Interviewer: What is the target?

Designer: An EspG family protein from Actinomycetes, possibly a single domain of it. The site spans a face of beta strands, bordered by helices and loops, with both hydrophobic and charged side chains.

Interviewer: The target sequence is: MAAAEAPVAHRAMDGRRFLLSGPLDFSAPFTSVVELTIAGREHEFTAGSVGLADELAQALGVTDFDEQLNYQGGALLTARVTSYDAQVQLDEDRLVAAWRGRRYCFVTQLYGASTADLLAVLRTLRIAEHGDGLAVRPDASAGSRIAAPATVIKQVPGLGLLDLAPLTAERARQLPSWRGLRTRAGELFRDTLSDGKPYFVLAAADTWVTVLPLADTVVDRVPDLVDRLRVQSVE

The starting design, a 73-residue minibinder, is: MSPRDSRAAVVIFLAFRKILEIIFENRARRRGGRSRRRRSRFARAFLDFDVSDLIDLLNDYAASQALAAAERR

How does it sit on the target?

Designer: Its first helix lies across the strands, an arginine-rich loop reaches acidic residues, and a second helix lies near the target's L212 and L214. All structures and binding effects here are computed estimates, untested by experiment.

Interviewer: What does F16R do, in the binder's first helix?

Designer: Predicted affinity decreases sharply. F16 packs against the target's I153, L161, L162, D163 and L212, while the arginine design has no reliable pose. Despite the nearby aspartate, this mostly hydrophobic patch probably makes burying a charge costly.

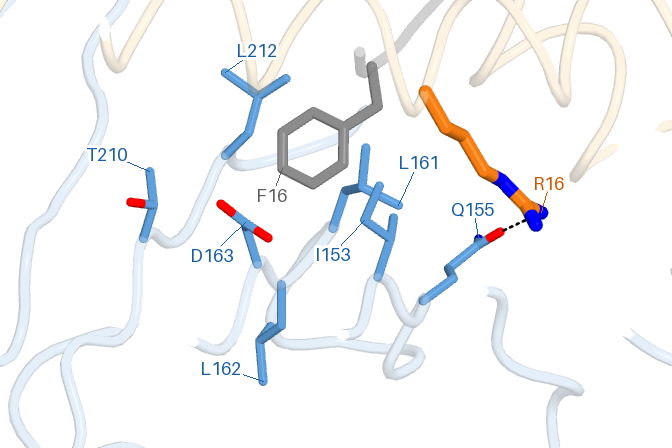
F16R beside target I153, L161, D163 and L212, with the old side chain gray, the new one orange and target residues blue. Only one of the repeated predictions is pictured each time, with dashes for its possible hydrogen bonds; a bond that most other predictions lack is treated as absent in the text.

Interviewer: And L20M, a turn further along?

Designer: Predicted affinity decreases. L20 rests on the target's I153, D163 and T210, and with methionine the binder's placement becomes uncertain. Both are hydrophobic, so leucine's branched, less flexible shape may be what matters.

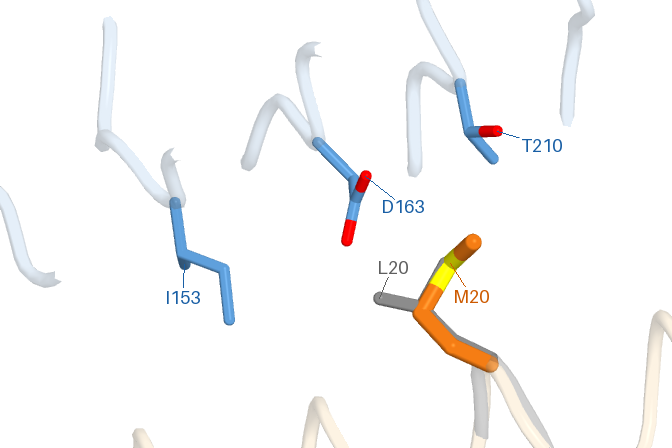
L20M with target I153, D163 and T210.

Interviewer: What about I23T/R27Y?

Designer: There is a large decrease in predicted affinity. I23 packs on the target's L193 and Y199, while R27 touches P176 and hydrogen-bonds to Y199. Threonine offers less hydrophobic surface and tyrosine adds a rigid ring, but no dependable pose emerges, and either could be responsible.

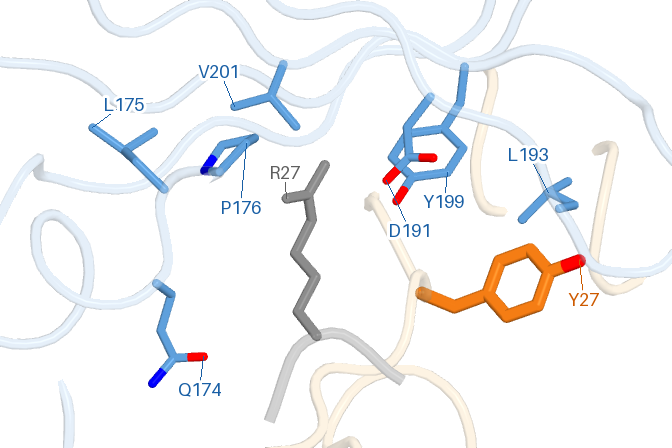
R27Y, laid onto the earlier design's pose, with target P176, D191 and Y199.

Interviewer: How does L58F fare, in the second helix?

Designer: Predicted affinity decreases steeply. L58 fits against the target's L161 and L214. The phenylalanine design cannot be placed with confidence, perhaps because the ring is too bulky for that space.

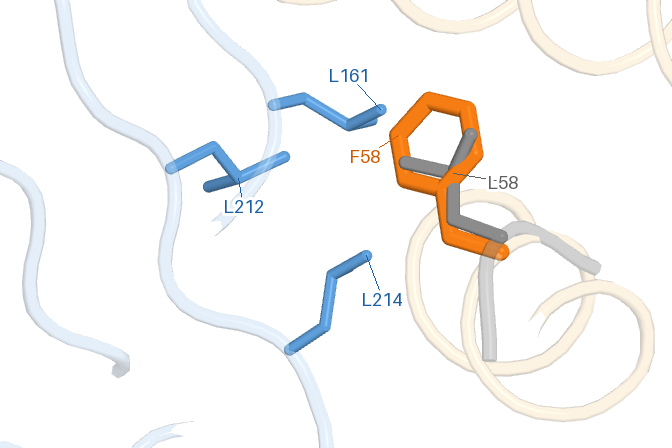
L58F with target L161, L212 and L214.

Interviewer: And A28Y/N59S?

Designer: Predicted affinity decreases greatly. A28 has no stable target contact, whereas N59 packs on the target's L214 and A215 and hydrogen-bonds to the A215 backbone. Serine may be too short for that bond, or tyrosine may intrude; without a trustworthy pose, the cause stays open. The starting design remains the current lead.

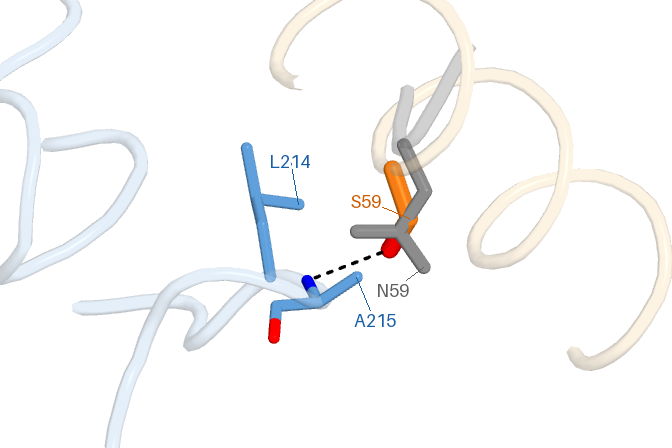
N59S with target L214 and A215.

Interviewer: What happens with R37N/I55L?

Designer: Predicted affinity is essentially unchanged. Asparagine removes a positive charge near the target's R171 but makes no steady contact itself. L55 packs on the target's K197 and L212 just as isoleucine does, which suggests some freedom of shape there. Neither mutation is kept.

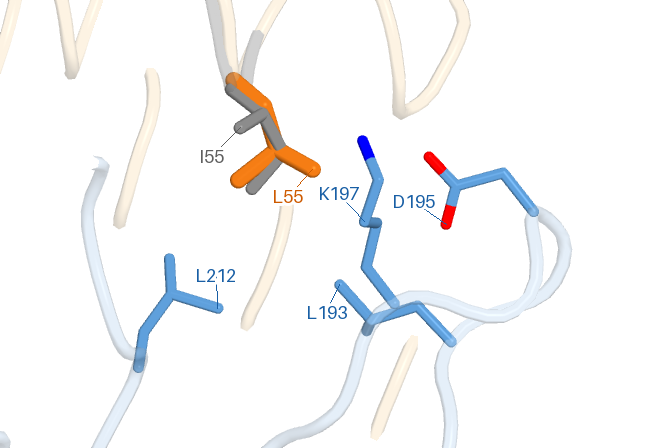
I55L with target L193, K197 and L212.

Interviewer: And R31W/F42A?

Designer: Predicted affinity holds about level, so the current lead stays. R31 hydrogen-bonds to the target backbone at R173 and L175; tryptophan instead packs among L175, P176, W178, F189 and V201 and hydrogen-bonds to D191. In the binder's loop, alanine gives up F42's packing on the target's E44, L60, V107 and T108. A gain may be offsetting a loss, though neither is tested alone.

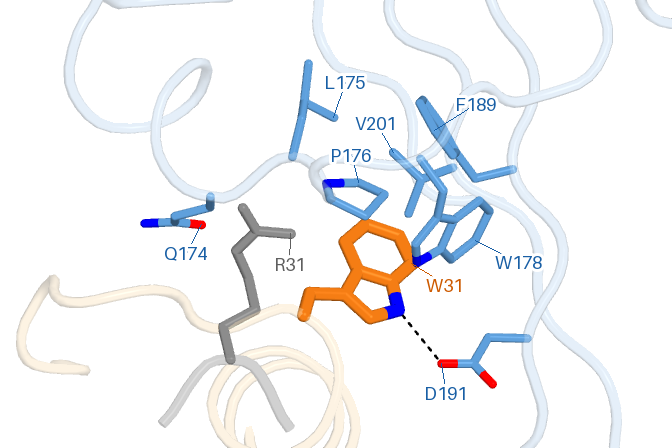
R31W, with the old binder laid onto the new pose, near target P176, W178, F189 and D191.

Interviewer: What does R17W/I23F give?

Designer: A large decrease in predicted affinity, with no reliable pose. R17 lies on the target's V33 and I153 and forms a salt bridge with E44, and I23 sits against L193 and Y199. Aromatic rings at these positions could crowd the helix off the strands, but I can't separate their effects.

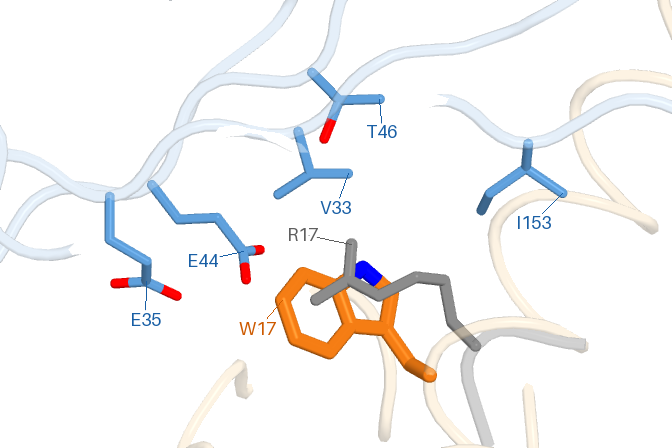
R17W with target V33, E44 and I153.

Interviewer: And R17I/F42K?

Designer: Predicted affinity decreases heavily, and the pose is again uncertain. Isoleucine branches close to the backbone and may not reach the target's V33 and I153 as arginine does. Lysine puts a charge where F42 meets the target's L60 and V107. Either might be costly.

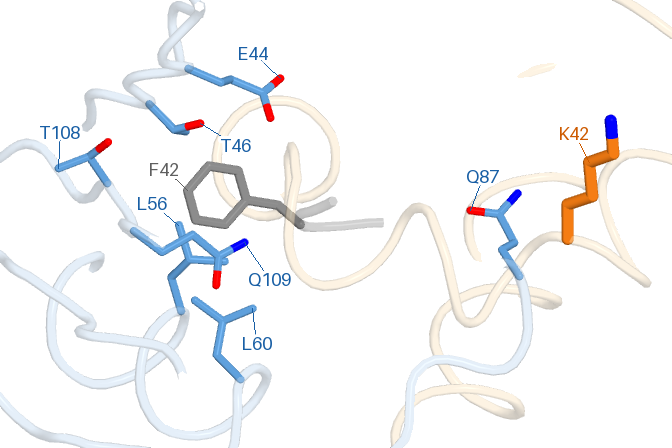
F42K, laid onto the earlier design's pose, with target E44, L56, L60 and T108.

Interviewer: What about A9N/A66R, one mutation in each helix?

Designer: Predicted affinity increases, and this design becomes the current lead. A9 only grazes the target's E55, and N9 only grazes P29. A66 has no steady contact, but R66 reaches the target's D216 and forms a salt bridge. That charge pair is the likelier explanation, although the mutations come together and the binder's L58 loses its packing on L214.

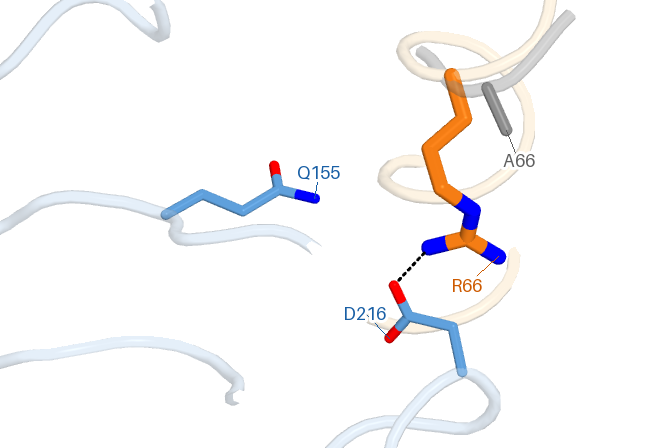
A66R with target Q155 and D216.

Interviewer: What does R36I do in the loop?

Designer: It increases predicted affinity and joins the current lead. R36 has no lasting target contact, while isoleucine packs against E170, R171 and Q174 on a target helix. Those polar side chains have carbon-rich stems that a hydrophobic residue can rest on. The loop may also settle better, since the binder's R37 now pairs with D163 and its R41 with E92. The binder's F24 also gains contact with W208.

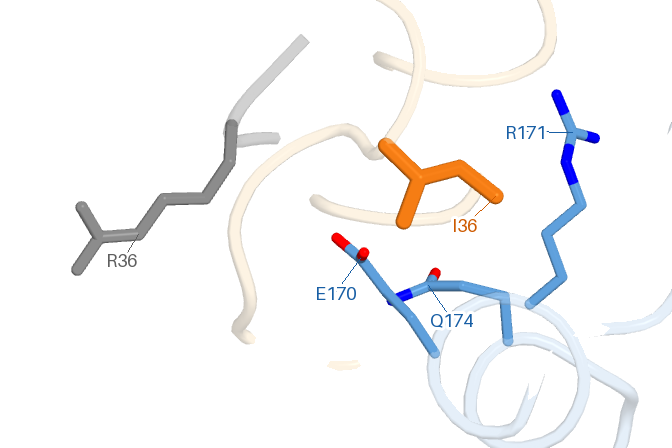
R36I, with the old binder laid onto the new pose, near target E170, R171 and Q174.

Interviewer: And F42D/L47I?

Designer: Predicted affinity decreases sharply. In the current lead, F42 packs on the target's E44, L56, L60, V107 and T108. Aspartate merely brushes E44, Q109 and Y111, and brings a negative charge toward an acidic neighbor. I47 loses leucine's contact with the target's Q87, and the binder's L14 comes off L56. The cost may be shared.

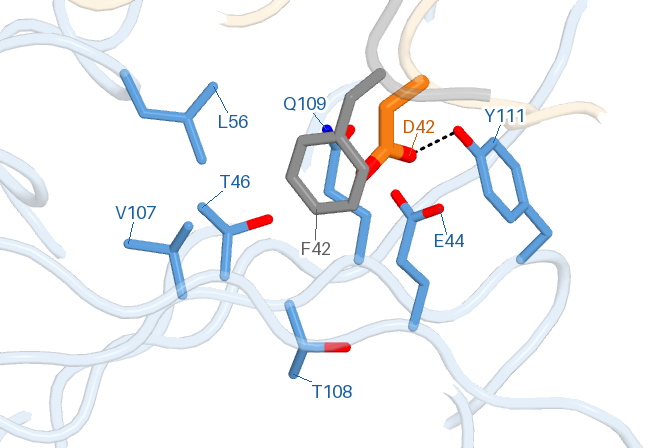
F42D with target E44, L56, V107 and Y111.

Interviewer: How about F24M/F42M?

Designer: There is no appreciable change in predicted affinity. M24 keeps phenylalanine's contact with the target's W208 and adds Q174. M42 packs on E44, T46, L60 and T108, so a flexible hydrophobic chain appears able to stand in for the ring. The current lead keeps both phenylalanines.

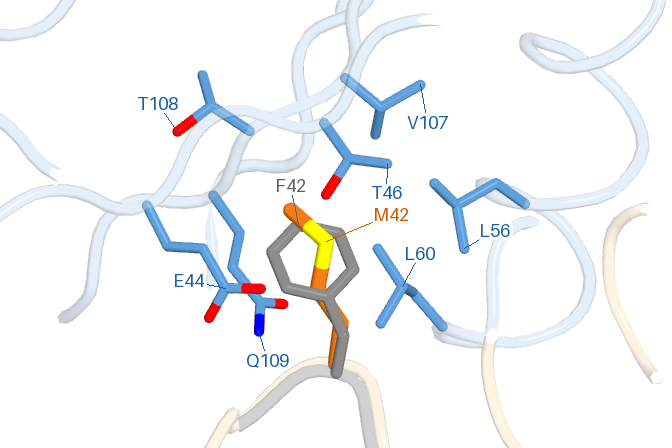
F42M with target E44, T46, L60 and T108.

Interviewer: And F42H/N59W?

Designer: Predicted affinity decreases by a wide margin. The more polar histidine leaves F42's hydrophobic contacts behind and only skims the target's E44 and Q109. W59 still packs on L214 and A215 but loses asparagine's backbone hydrogen bond. Both losses could matter, and new packing by the binder's I55 and A62 apparently does not compensate.

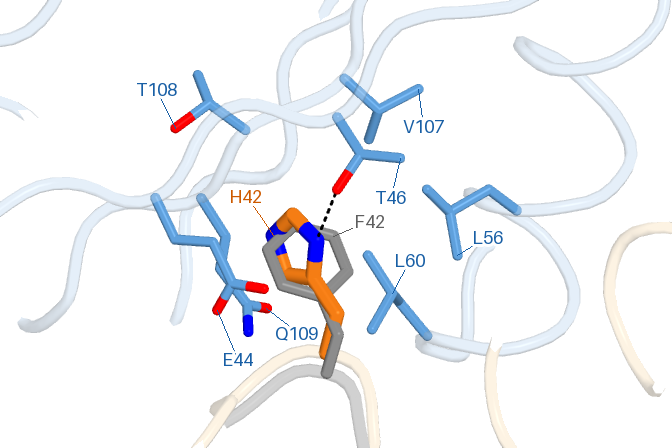
F42H with target E44, L56, L60 and Q109.

Interviewer: What comes of R17M/R27I?

Designer: Predicted affinity increases, making this the current lead. M17 keeps the packing on the target's V33 and I153 without the E44 salt bridge. Methionine is long and unbranched like arginine, which may explain why it fits where the tryptophan and isoleucine designs struggle, though those carry other mutations too. R27, by now bonded to the target's Q174 backbone and D191, gives way to an isoleucine packed against Q174, Y199 and W208. The binder's N26 also gains a hydrogen bond to the T192 backbone. Hydrophobic packing seems to outweigh the lost salt bridges, but the credit belongs to the pair.

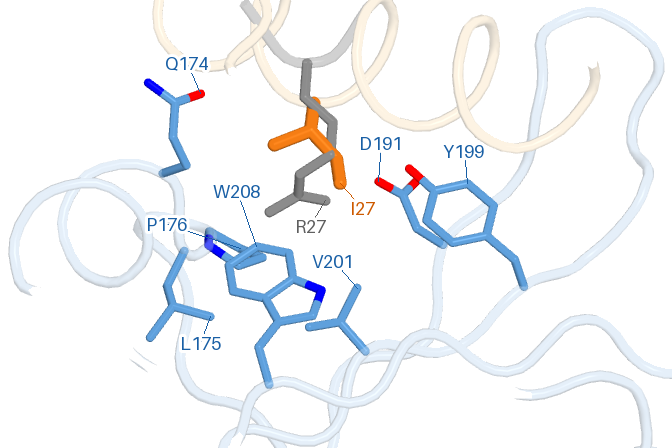
R27I with target Q174, D191, Y199 and W208.

Interviewer: And A45R/V51I?

Designer: Predicted affinity stays much the same, and the pair is not carried forward. A45 has no steady contact, and arginine scarcely reaches the target's A59. I51 keeps valine's packing on L193 and D195 but not K197, so the extra bulk appears to add little.

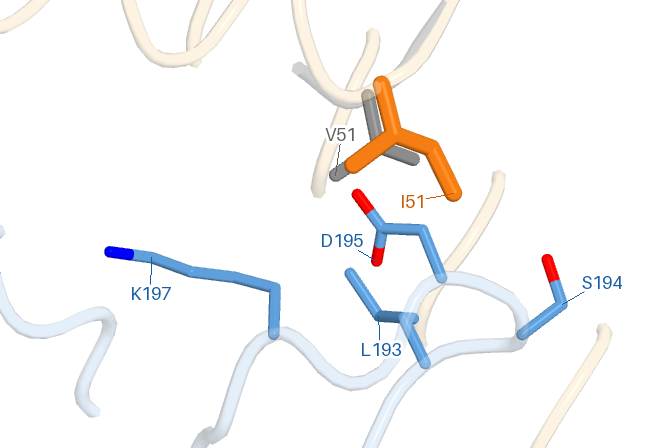
V51I with target L193, D195 and K197.

Interviewer: What about R31E/A62Y?

Designer: Predicted affinity decreases substantially. R31 hydrogen-bonds to the target's R173 backbone and packs on Q174; glutamate shifts to P176 and the S177 backbone. Y62 packs on the target's Q155, L161 and L214, where alanine makes little contact. Elsewhere, the binder's R7 loses its salt bridge with E55, and N26 its bond to T192. Charge reversal or the added ring may displace the binder, but the contacts don't settle which.

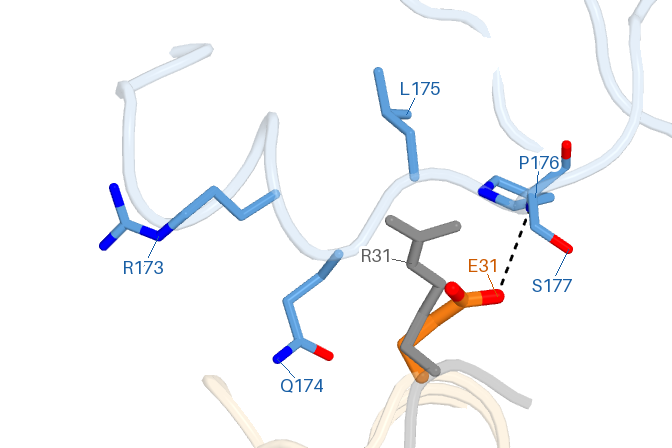
R31E with target R173, Q174, P176 and S177.

Interviewer: Which design comes out best overall?

Designer: The one carrying A9N/M17's companion set of retained changes, in full A9N/R17M/R27I/R36I/A66R. Its modeled interface is confident, and its predicted affinity is far above the starting design's.

Its sequence is: MSPRDSRANVVIFLAFMKILEIIFENIARRRGGRSIRRRSRFARAFLDFDVSDLIDLLNDYAASQRLAAAERR

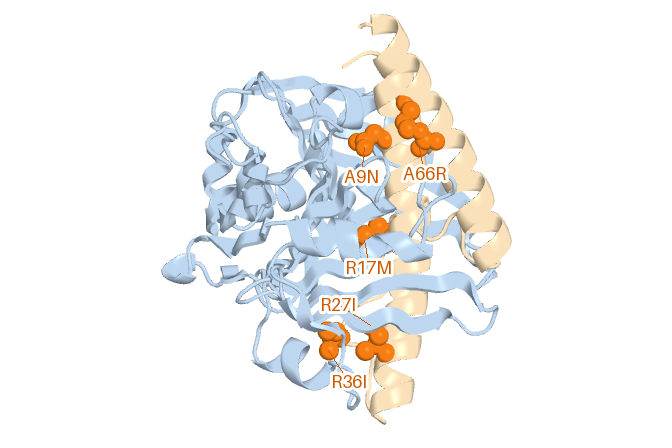
The whole final complex, with the target pale blue, the binder pale orange and side chains that differ from the start as orange spheres.

Interviewer: So what does this target want from a binder?

Designer: The predictions favor a closely fitted hydrophobic helix face. Binder F13, F16 and L20 gather around the target's I153, I23 meets L193 and Y199, and L58 covers L161. They favor isoleucine at binder position 36 against the target's R171 helix and, as a pair, methionine at 17 over V33 and isoleucine at 27 against Y199 and W208. Position 42 seems to suit phenylalanine or methionine, with alanine tolerated alongside R31W.

Around that core, the favored design has binder arginines facing target acids: R7 with E55, R30 with D191, R37 with D163, R38 with E35 and E42, R44 with D85 and E92, and R66 with D216. Binder N26, R31 and N59 hydrogen-bond to the target backbone.

The predictions argue against arginine at 16, methionine at 20 and phenylalanine at 58. Less certainly, because these come from paired mutations, they discourage polar or charged residues at 42, replacing I23 or N59, and aromatic bulk at 17 or 27.